Client: What is the target, and where does the binder sit?

Consultant: It is the probable glycerol dehydratase-reactivating factor small subunit from Citrobacter freundii. The site spans a helix, neighbouring strands and loops, and faces the third and fourth helices of a 92-residue minibinder. All structures and binding effects here are computed predictions, not experimental findings.

Client: The target sequence is: MSLSSPGVHLFYHSRWQGTRVLDELCWGLEEQGVPCRAICCDDHDCALALGKLAAKSSTLRVGLGLNATGDIALTHAQLPEDRALVCGHTRAGTAQIRTLGANAGQLVKVLPFSEIK

The starting binder, our first incumbent, is: MMERFRRRLEEEMRRVFRDEEEFERAWRELERRIEEAERILEASGRPLSPSAEEGLDALVDLFVRRVREGGGVLSESKLRRLQAIMRLVLSQ

The predicted pose of the binder on its target:
């Protein structure tokens, strides 16, 4: 069994499968040198709930959620269930979606869990 | 412009330190970073959006927790991270 690289998880509603929206989010993260793992999850209607699941499943503790209506939430495993750091929507367009992915990547670089210095 | 964030952060950070002198030194450093972020936001010409204000609330929760977990030490590394996150949150 090979070790998986650390990455930001993106939990998304199935309607977005194979879409440019997913590509742009992941490409934004990869521009920052952060792998993206997109996981289809239809269990929740709320982007923040999806984002929180994504964050909890990731060793980087940062997650993105994309719900059926196109809401996007960026959050952290340590935040309360009802709090996001950044929100977005697919209607903002591909450039803004790309920027949101890049912001998630930058966030991962500045929010390491349990830093000692 | 970032009055709610400043007030909440001050209240929470005051509870982290037992010594008023220690708090005042730490708060001076935090206040400088907040003022810099306010200058950047002002220069952008954009108002503080409701979503940015909610993101700043989340930032208080994360930052204070990190300082508490680190034994109340406010390192330069934590200050730089706070600034970076403020910029990301304020960009929305």
């Amino acid at each position: 069994m090979s070790l998986s690289s650390p990455g930001v998880h993106l939990f998304y509603h199935s309607r977005w499968q194979g879409t440019r929206v997913l590509d742009e989010l992941c490409w934004g993260l990869e521009e920052q040198g952060v792998p993206c793992r997109a996981i289809c999850c239809d269990d929740h209607d709320c982007a923040l709930a999806l984002g929180k699941l994504a964050a909890k499943s990731s060793t980087l503790r940062v997650g993105l959620g994309l719900n059926a209506t196109g809401d996007i939430a960026l959050t952290h495993a340590q935040l309360p269930e009802d709090r996001a750091l950044v929100c977005g929507h697919t209607r903002a367009g591909t450039a803004q979606i790309r920027t949101l992915g890049a912001n998630a990547g930058q966030l991962v670089k500045v929010l390491p869990f349990s830093e000692i210095k | 412009m970032m009055e709610r964030f400043r007030r909440r952060l001050e209240e929470e950070m005051r509870r982290v330190f037992r010594d008023e002198e220690e708090f005042e030194r730490a708060w001076r450093e935090l206040e400088r970073r907040i003022e810099e972020a306010e200058r950047i936001l002002e220069a952008s010409g954009r108002p503080l959006s409701p979503s940015a204000e909610e993101g700043l609330d989340a930032l208080v929760d994360l930052f204070v927790r990190r300082v508490r977990e680190g034994g109340g030490v406010l390192s330069e590394s934590k200050l730089r991270r706070l600034q970076a996150i403020m910029r990301l949150v304020l960009s929305q």

If the binder changes Ala58Asp, Leu88Met and Gln92Phe were made, would binding suffer?

Consultant: Yes, predicted binding would suffer greatly. In the incumbent, Ala58 rests against target Leu79 and Arg83, Leu88 lies on the target helix, and Gln92 hydrogen-bonds to a target strand's backbone. The mutant cannot be placed reliably. Burying a charge or losing those bonds may be responsible.

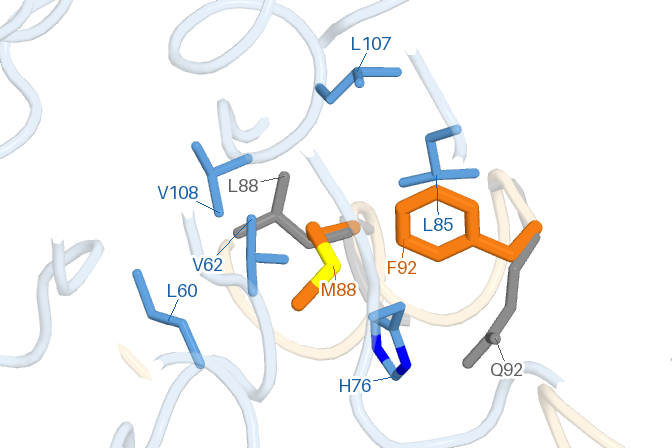
Leu88Met and Gln92Phe near target His76, Leu85 and Leu107, with old side chains gray, new ones orange and target residues blue. Each close-up shows one of several predicted models, with close polar atoms joined by dashes; the discussion ignores those that don't recur across predictions.

Client: What consequence do Ile34Phe, Arg65Glu and Arg66Glu have?

Consultant: Predicted binding becomes much weaker. Binder Ile34 has no lasting target contact, while on helix 3, Arg65 meets target Gln78 and Arg66 grazes target Pro112 and Phe113. No dependable arrangement emerges afterwards, so the double charge reversal is only a suspect.

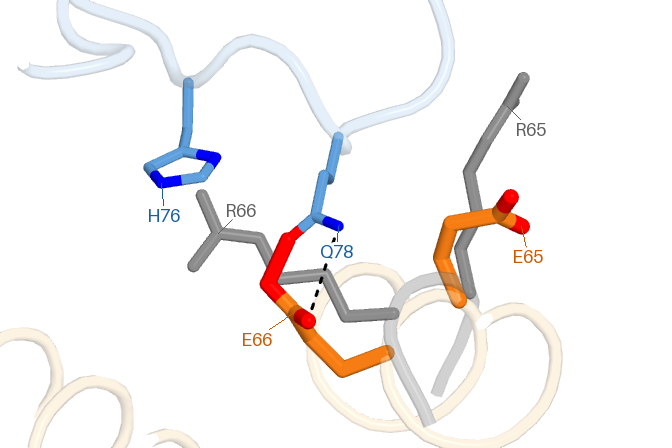
Arg65Glu and Arg66Glu with target His76 and Gln78.

Client: I'm curious whether Asp57Phe, Arg81Val and Leu88Trp leave the target bound more firmly.

Consultant: No, far less firmly in the model. Binder Asp57 has a backbone hydrogen bond with target Arg83, and Arg81 a salt bridge with target Glu115. Valine cannot keep that bridge, and tryptophan may crowd the target helix, but the mutant's placement is too uncertain to tell.

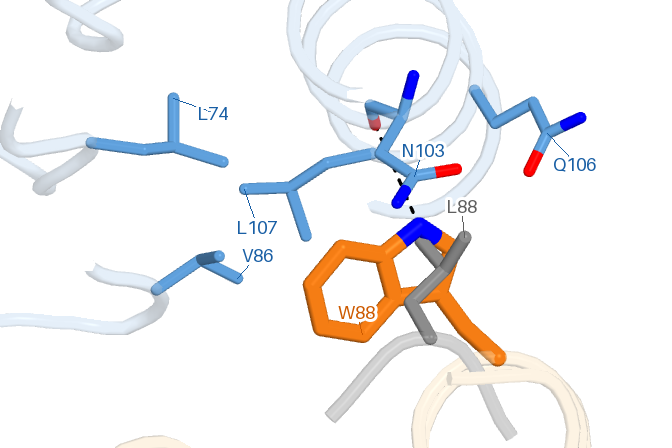
Leu88Trp with target Val86, Asn103, Gln106 and Leu107.

Client: Tell me if Arg81Leu compromises binding.

Consultant: No, predicted binding is about the same, and the incumbent stays. This helix 4 position gives up its salt bridge and its hydrogen bond to the target Val110 backbone, but leucine nestles against target Val110 and Leu111. Binder Arg66 now pairs with target Glu115, which may compensate.

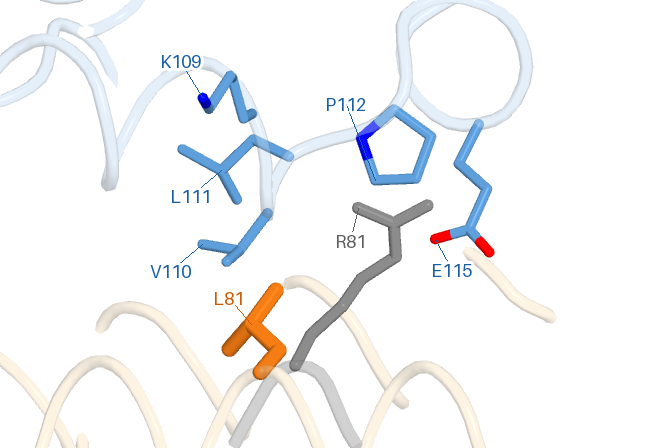
Arg81Leu with target Val110, Leu111 and Glu115.

Client: If Phe17Ile, Arg66Ile and Arg81Gln were made, would binding suffer?

Consultant: Yes, it is expected to. The binder shifts, with Ile66 touching target Leu111 and Gln81 bonding to the target Gln106 backbone. Neither can form a salt bridge with target Glu115. Binder loop position 17 remains off the interface, though a smaller residue could disturb the fold. No single cause is isolated.

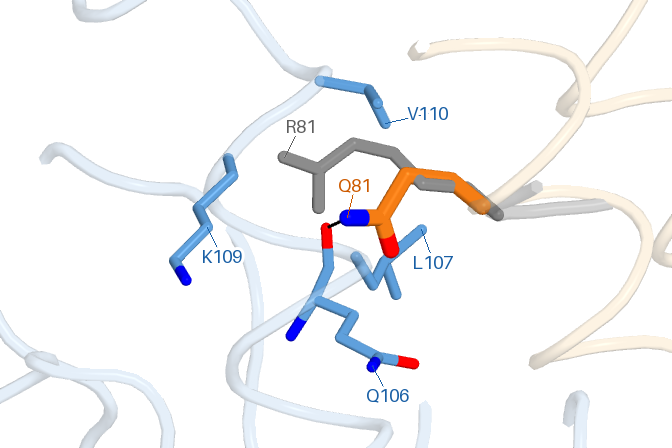
Arg81Gln with target Gln106, Leu107, Lys109 and Val110.

Client: What do Arg33Met, Glu53Ser and Asp57Arg do to binding?

Consultant: Predicted binding becomes stronger, making this the incumbent. Binder positions 33 and 53 have no steady target contact, and Arg57 only brushes target Arg83, losing the backbone bond. The binder shifts, bringing its Leu59 onto target Leu85 and its Leu62 onto target Leu111. That nonpolar packing may explain what the changed residues' own contacts do not.

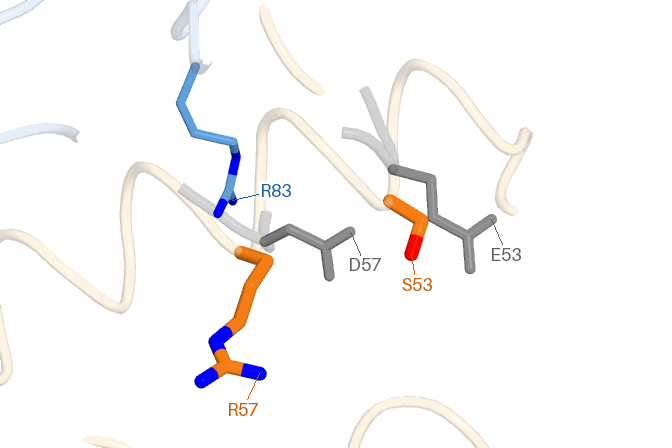
Asp57Arg and Glu53Ser with target Arg83.

Client: Do Glu38Asp, Arg81Gln and Ile85Phe hold the target more firmly than the incumbent does?

Consultant: No, about as firmly by prediction, so they are not kept. On helix 4, Ile85 touches target Asn103, whereas phenylalanine also reaches target Leu74, Leu85, Val86 and Leu107. Binder Gln81 sheds both a repulsion with target Lys109 and a hydrogen bond to target Gln106. Position 38 stays outside the interface. Gains and losses may cancel.

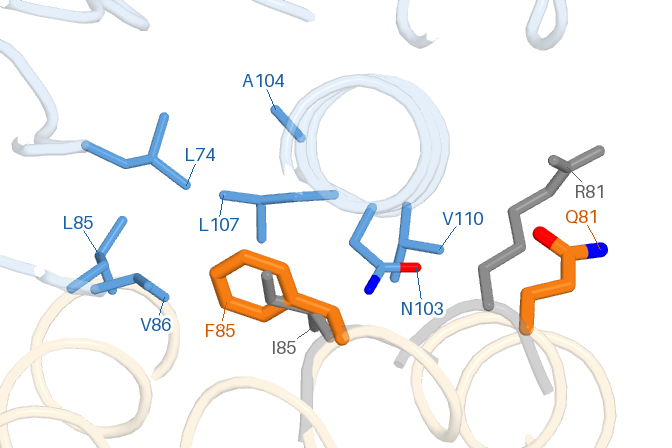
Ile85Phe and Arg81Gln with target Leu85, Val86, Leu107 and Val110.

Client: Tell me if Arg57Asp, Ile85Phe and Val89Ile compromise binding.

Consultant: Yes, severely, according to the model. In the incumbent, Arg57 skims target Arg83, and Val89 skims target Leu85 and Val86. The mutant has no trustworthy placement. Since binder Phe85 is tolerated in the previous mutant, the combination may be at fault, perhaps by enlarging two residues one helical turn apart.

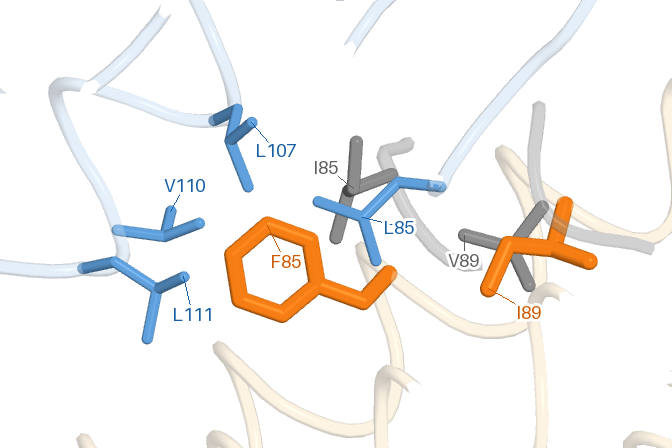
Ile85Phe and Val89Ile with target Leu85, Leu107, Val110 and Leu111.

Client: With Arg57Asp, Arg81Gln and Val89Ile, would binding suffer?

Consultant: No, predicted binding would improve slightly, and all three carry forward. As the binder shifts, Gln81 touches target Leu111 and hydrogen-bonds to target Glu115, without arginine's repulsion from target Lys109. Binder Asp57 and Ile89 make only glancing contacts. Charge relief may help, although Gln81 also appears in mutants that gain nothing.

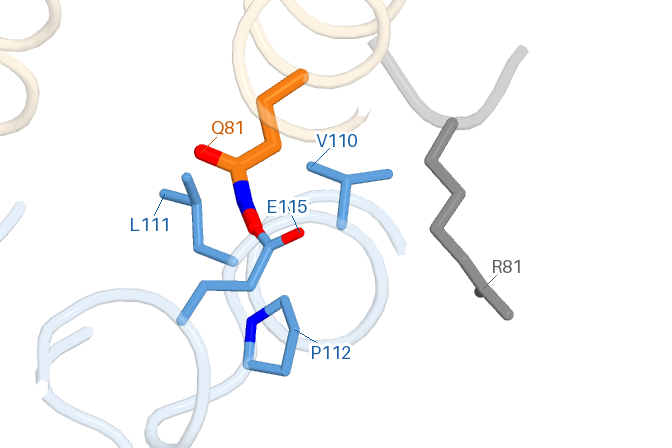
Arg81Gln with target Val110, Leu111, Pro112 and Glu115.

Client: What consequence does Leu88Thr have?

Consultant: Modelled binding becomes stronger, giving a new incumbent. Leucine merely leans on target Asn103; threonine hydrogen-bonds to it and also touches target Val86. A hydroxyl paired with a methyl seems suited to this half-polar spot. The binder also resettles, its Leu59 and Leu62 regaining target Leu85 and Leu111, and its Lys78 bonding to the target Lys109 backbone.

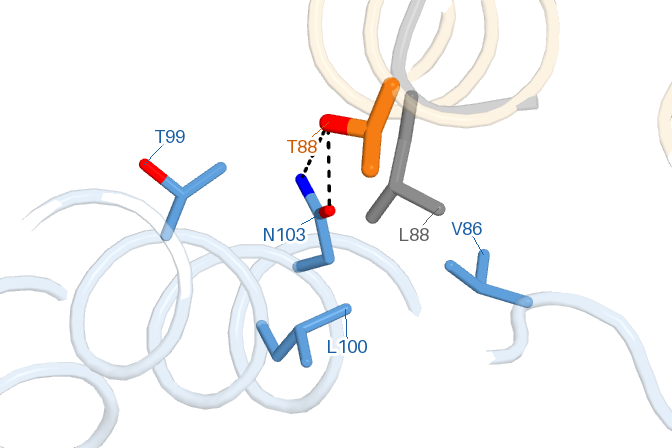
Leu88Thr with target Val86, Thr99, Leu100 and Asn103.

Client: I'd like your insight on whether Leu62Gln, Arg66Val and Ala84Gln give a firmer hold.

Consultant: No, the predicted hold is far weaker. Binder Leu62 sits among target His76, Leu79 and Leu111; glutamine bonds to the histidine but loses Leu79. Binder Val66 keeps nonpolar contacts but lacks arginine's bond to the target Val110 backbone, while Gln84 settles against target Gln106. Polarity in a greasy patch and the lost bond are plausible costs.

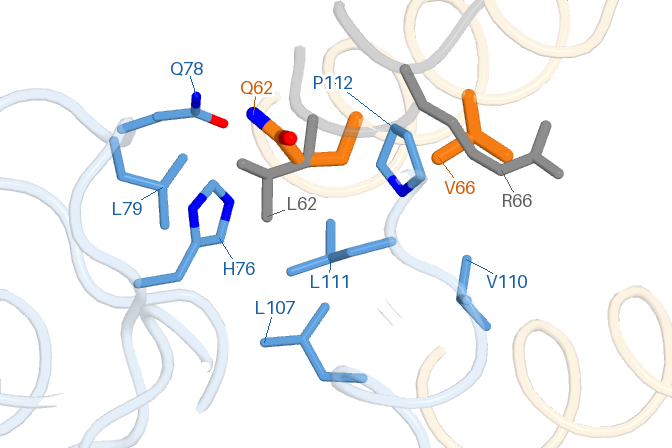
Leu62Gln and Arg66Val with target His76, Leu79, Val110 and Leu111.

Client: Tell me if Gly55Phe, Arg66Ile and Gln92Leu compromise binding.

Consultant: Yes, predicted binding is badly compromised. Binder Gly55 lies close to target Ala84 and Leu85, where a ring may not fit. Binder Arg66 and Gln92 bond to the backbone of target Val110 and Cys87, which nonpolar side chains cannot do. Without a credible bound structure, these remain inferences.

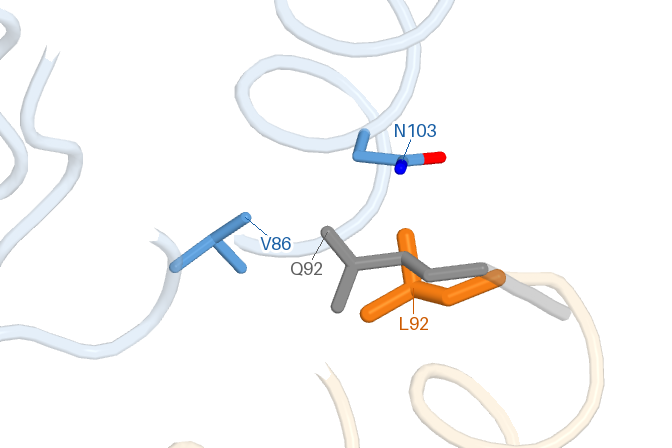
Gln92Leu with target Val86 and Asn103.

Client: If Arg66Glu, Lys78Ala and Thr88Leu were made, would binding suffer?

Consultant: Yes, the expected loss is large. The original side chains hydrogen-bond to target Val110, Lys109 and Asn103, respectively, and the mutant finds no convincing fit. Earlier incumbents manage with Leu88, so removing the two positively charged donors probably adds to the damage.

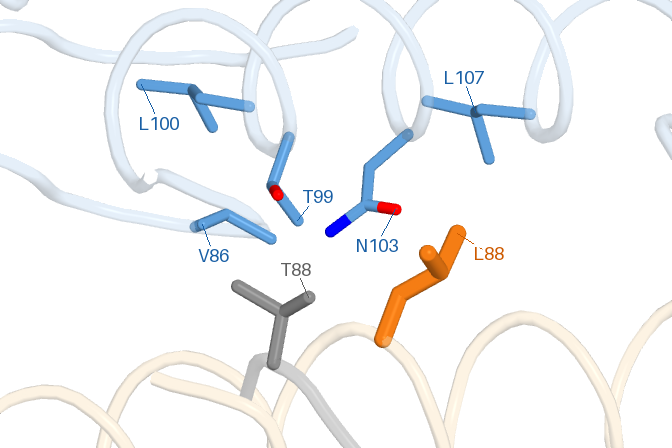
Thr88Leu with target Val86, Asn103 and Leu107.

Client: What effect does Ile85Val have?

Consultant: Essentially none is predicted, so isoleucine stays. It touches target Gln106 and Leu107, whereas valine touches target Asn103 and Gln106. Binder Phe63 gains contact with target Val110 and Leu111, perhaps offsetting the smaller side chain.

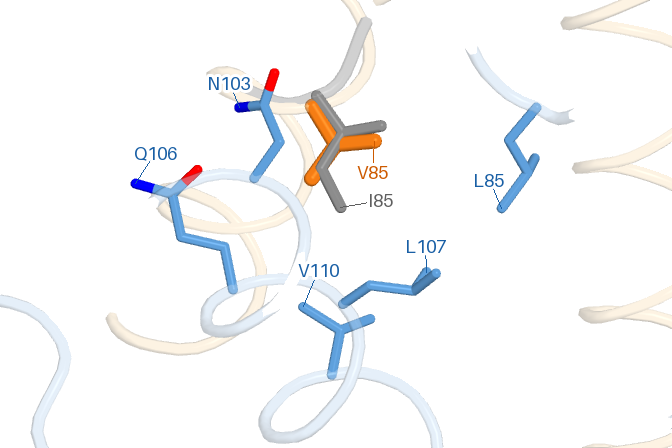
Ile85Val with target Asn103, Gln106 and Leu107.

Client: Does Arg65Gln leave the target bound more firmly?

Consultant: No, about as firmly in the model, and the incumbent stands. Arginine lies against target Gln78, which glutamine hardly reaches. Binder Glu69 picks up a hydrogen bond to that residue, possibly making up the difference.

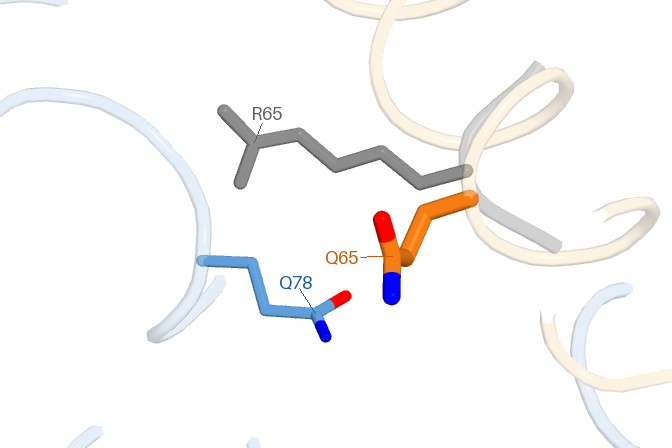
Arg65Gln with target Gln78.

Client: Which design is best overall?

Consultant: The one carrying Arg33Met, Glu53Ser, Arg81Gln, Leu88Thr and Val89Ile, with position 57 back to aspartate. It is predicted to bind far better than the start, through a confidently modelled interface: MMERFRRRLEEEMRRVFRDEEEFERAWRELERMIEEAERILEASGRPLSPSASEGLDALVDLFVRRVREGGGVLSESKLRQLQAIMRTILSQ

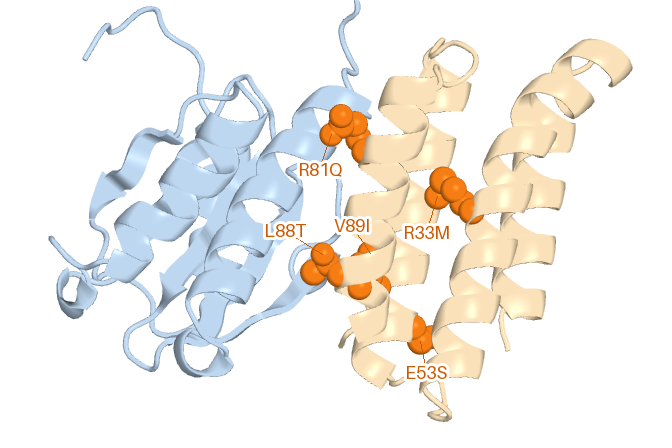
The whole final complex, with the target pale blue, the binder pale orange and side chains differing from the start as orange spheres.

Client: So what does this target want from a binder?

Consultant: The predictions favor a nonpolar centre ringed by hydrogen bonds. Binder Ala58, Leu59 and Leu62 cover target Leu79, Leu85 and Leu111, while binder Ile85 and Ile89 meet target Leu107 and Leu85. Around them, binder Arg66, Lys78 and Gln92 offer long donors to the target backbone. Position 88 favors small, polar threonine beside target Asn103, the only gain traced to a single change.

Binder positions 65, 81 and 85 tolerate some substitution. The predictions discourage polar residues at 58 and 62, bulk at 55 and 88, and removing the donors at 66, 78 and 92, though each of these warnings comes from mutants with several changes.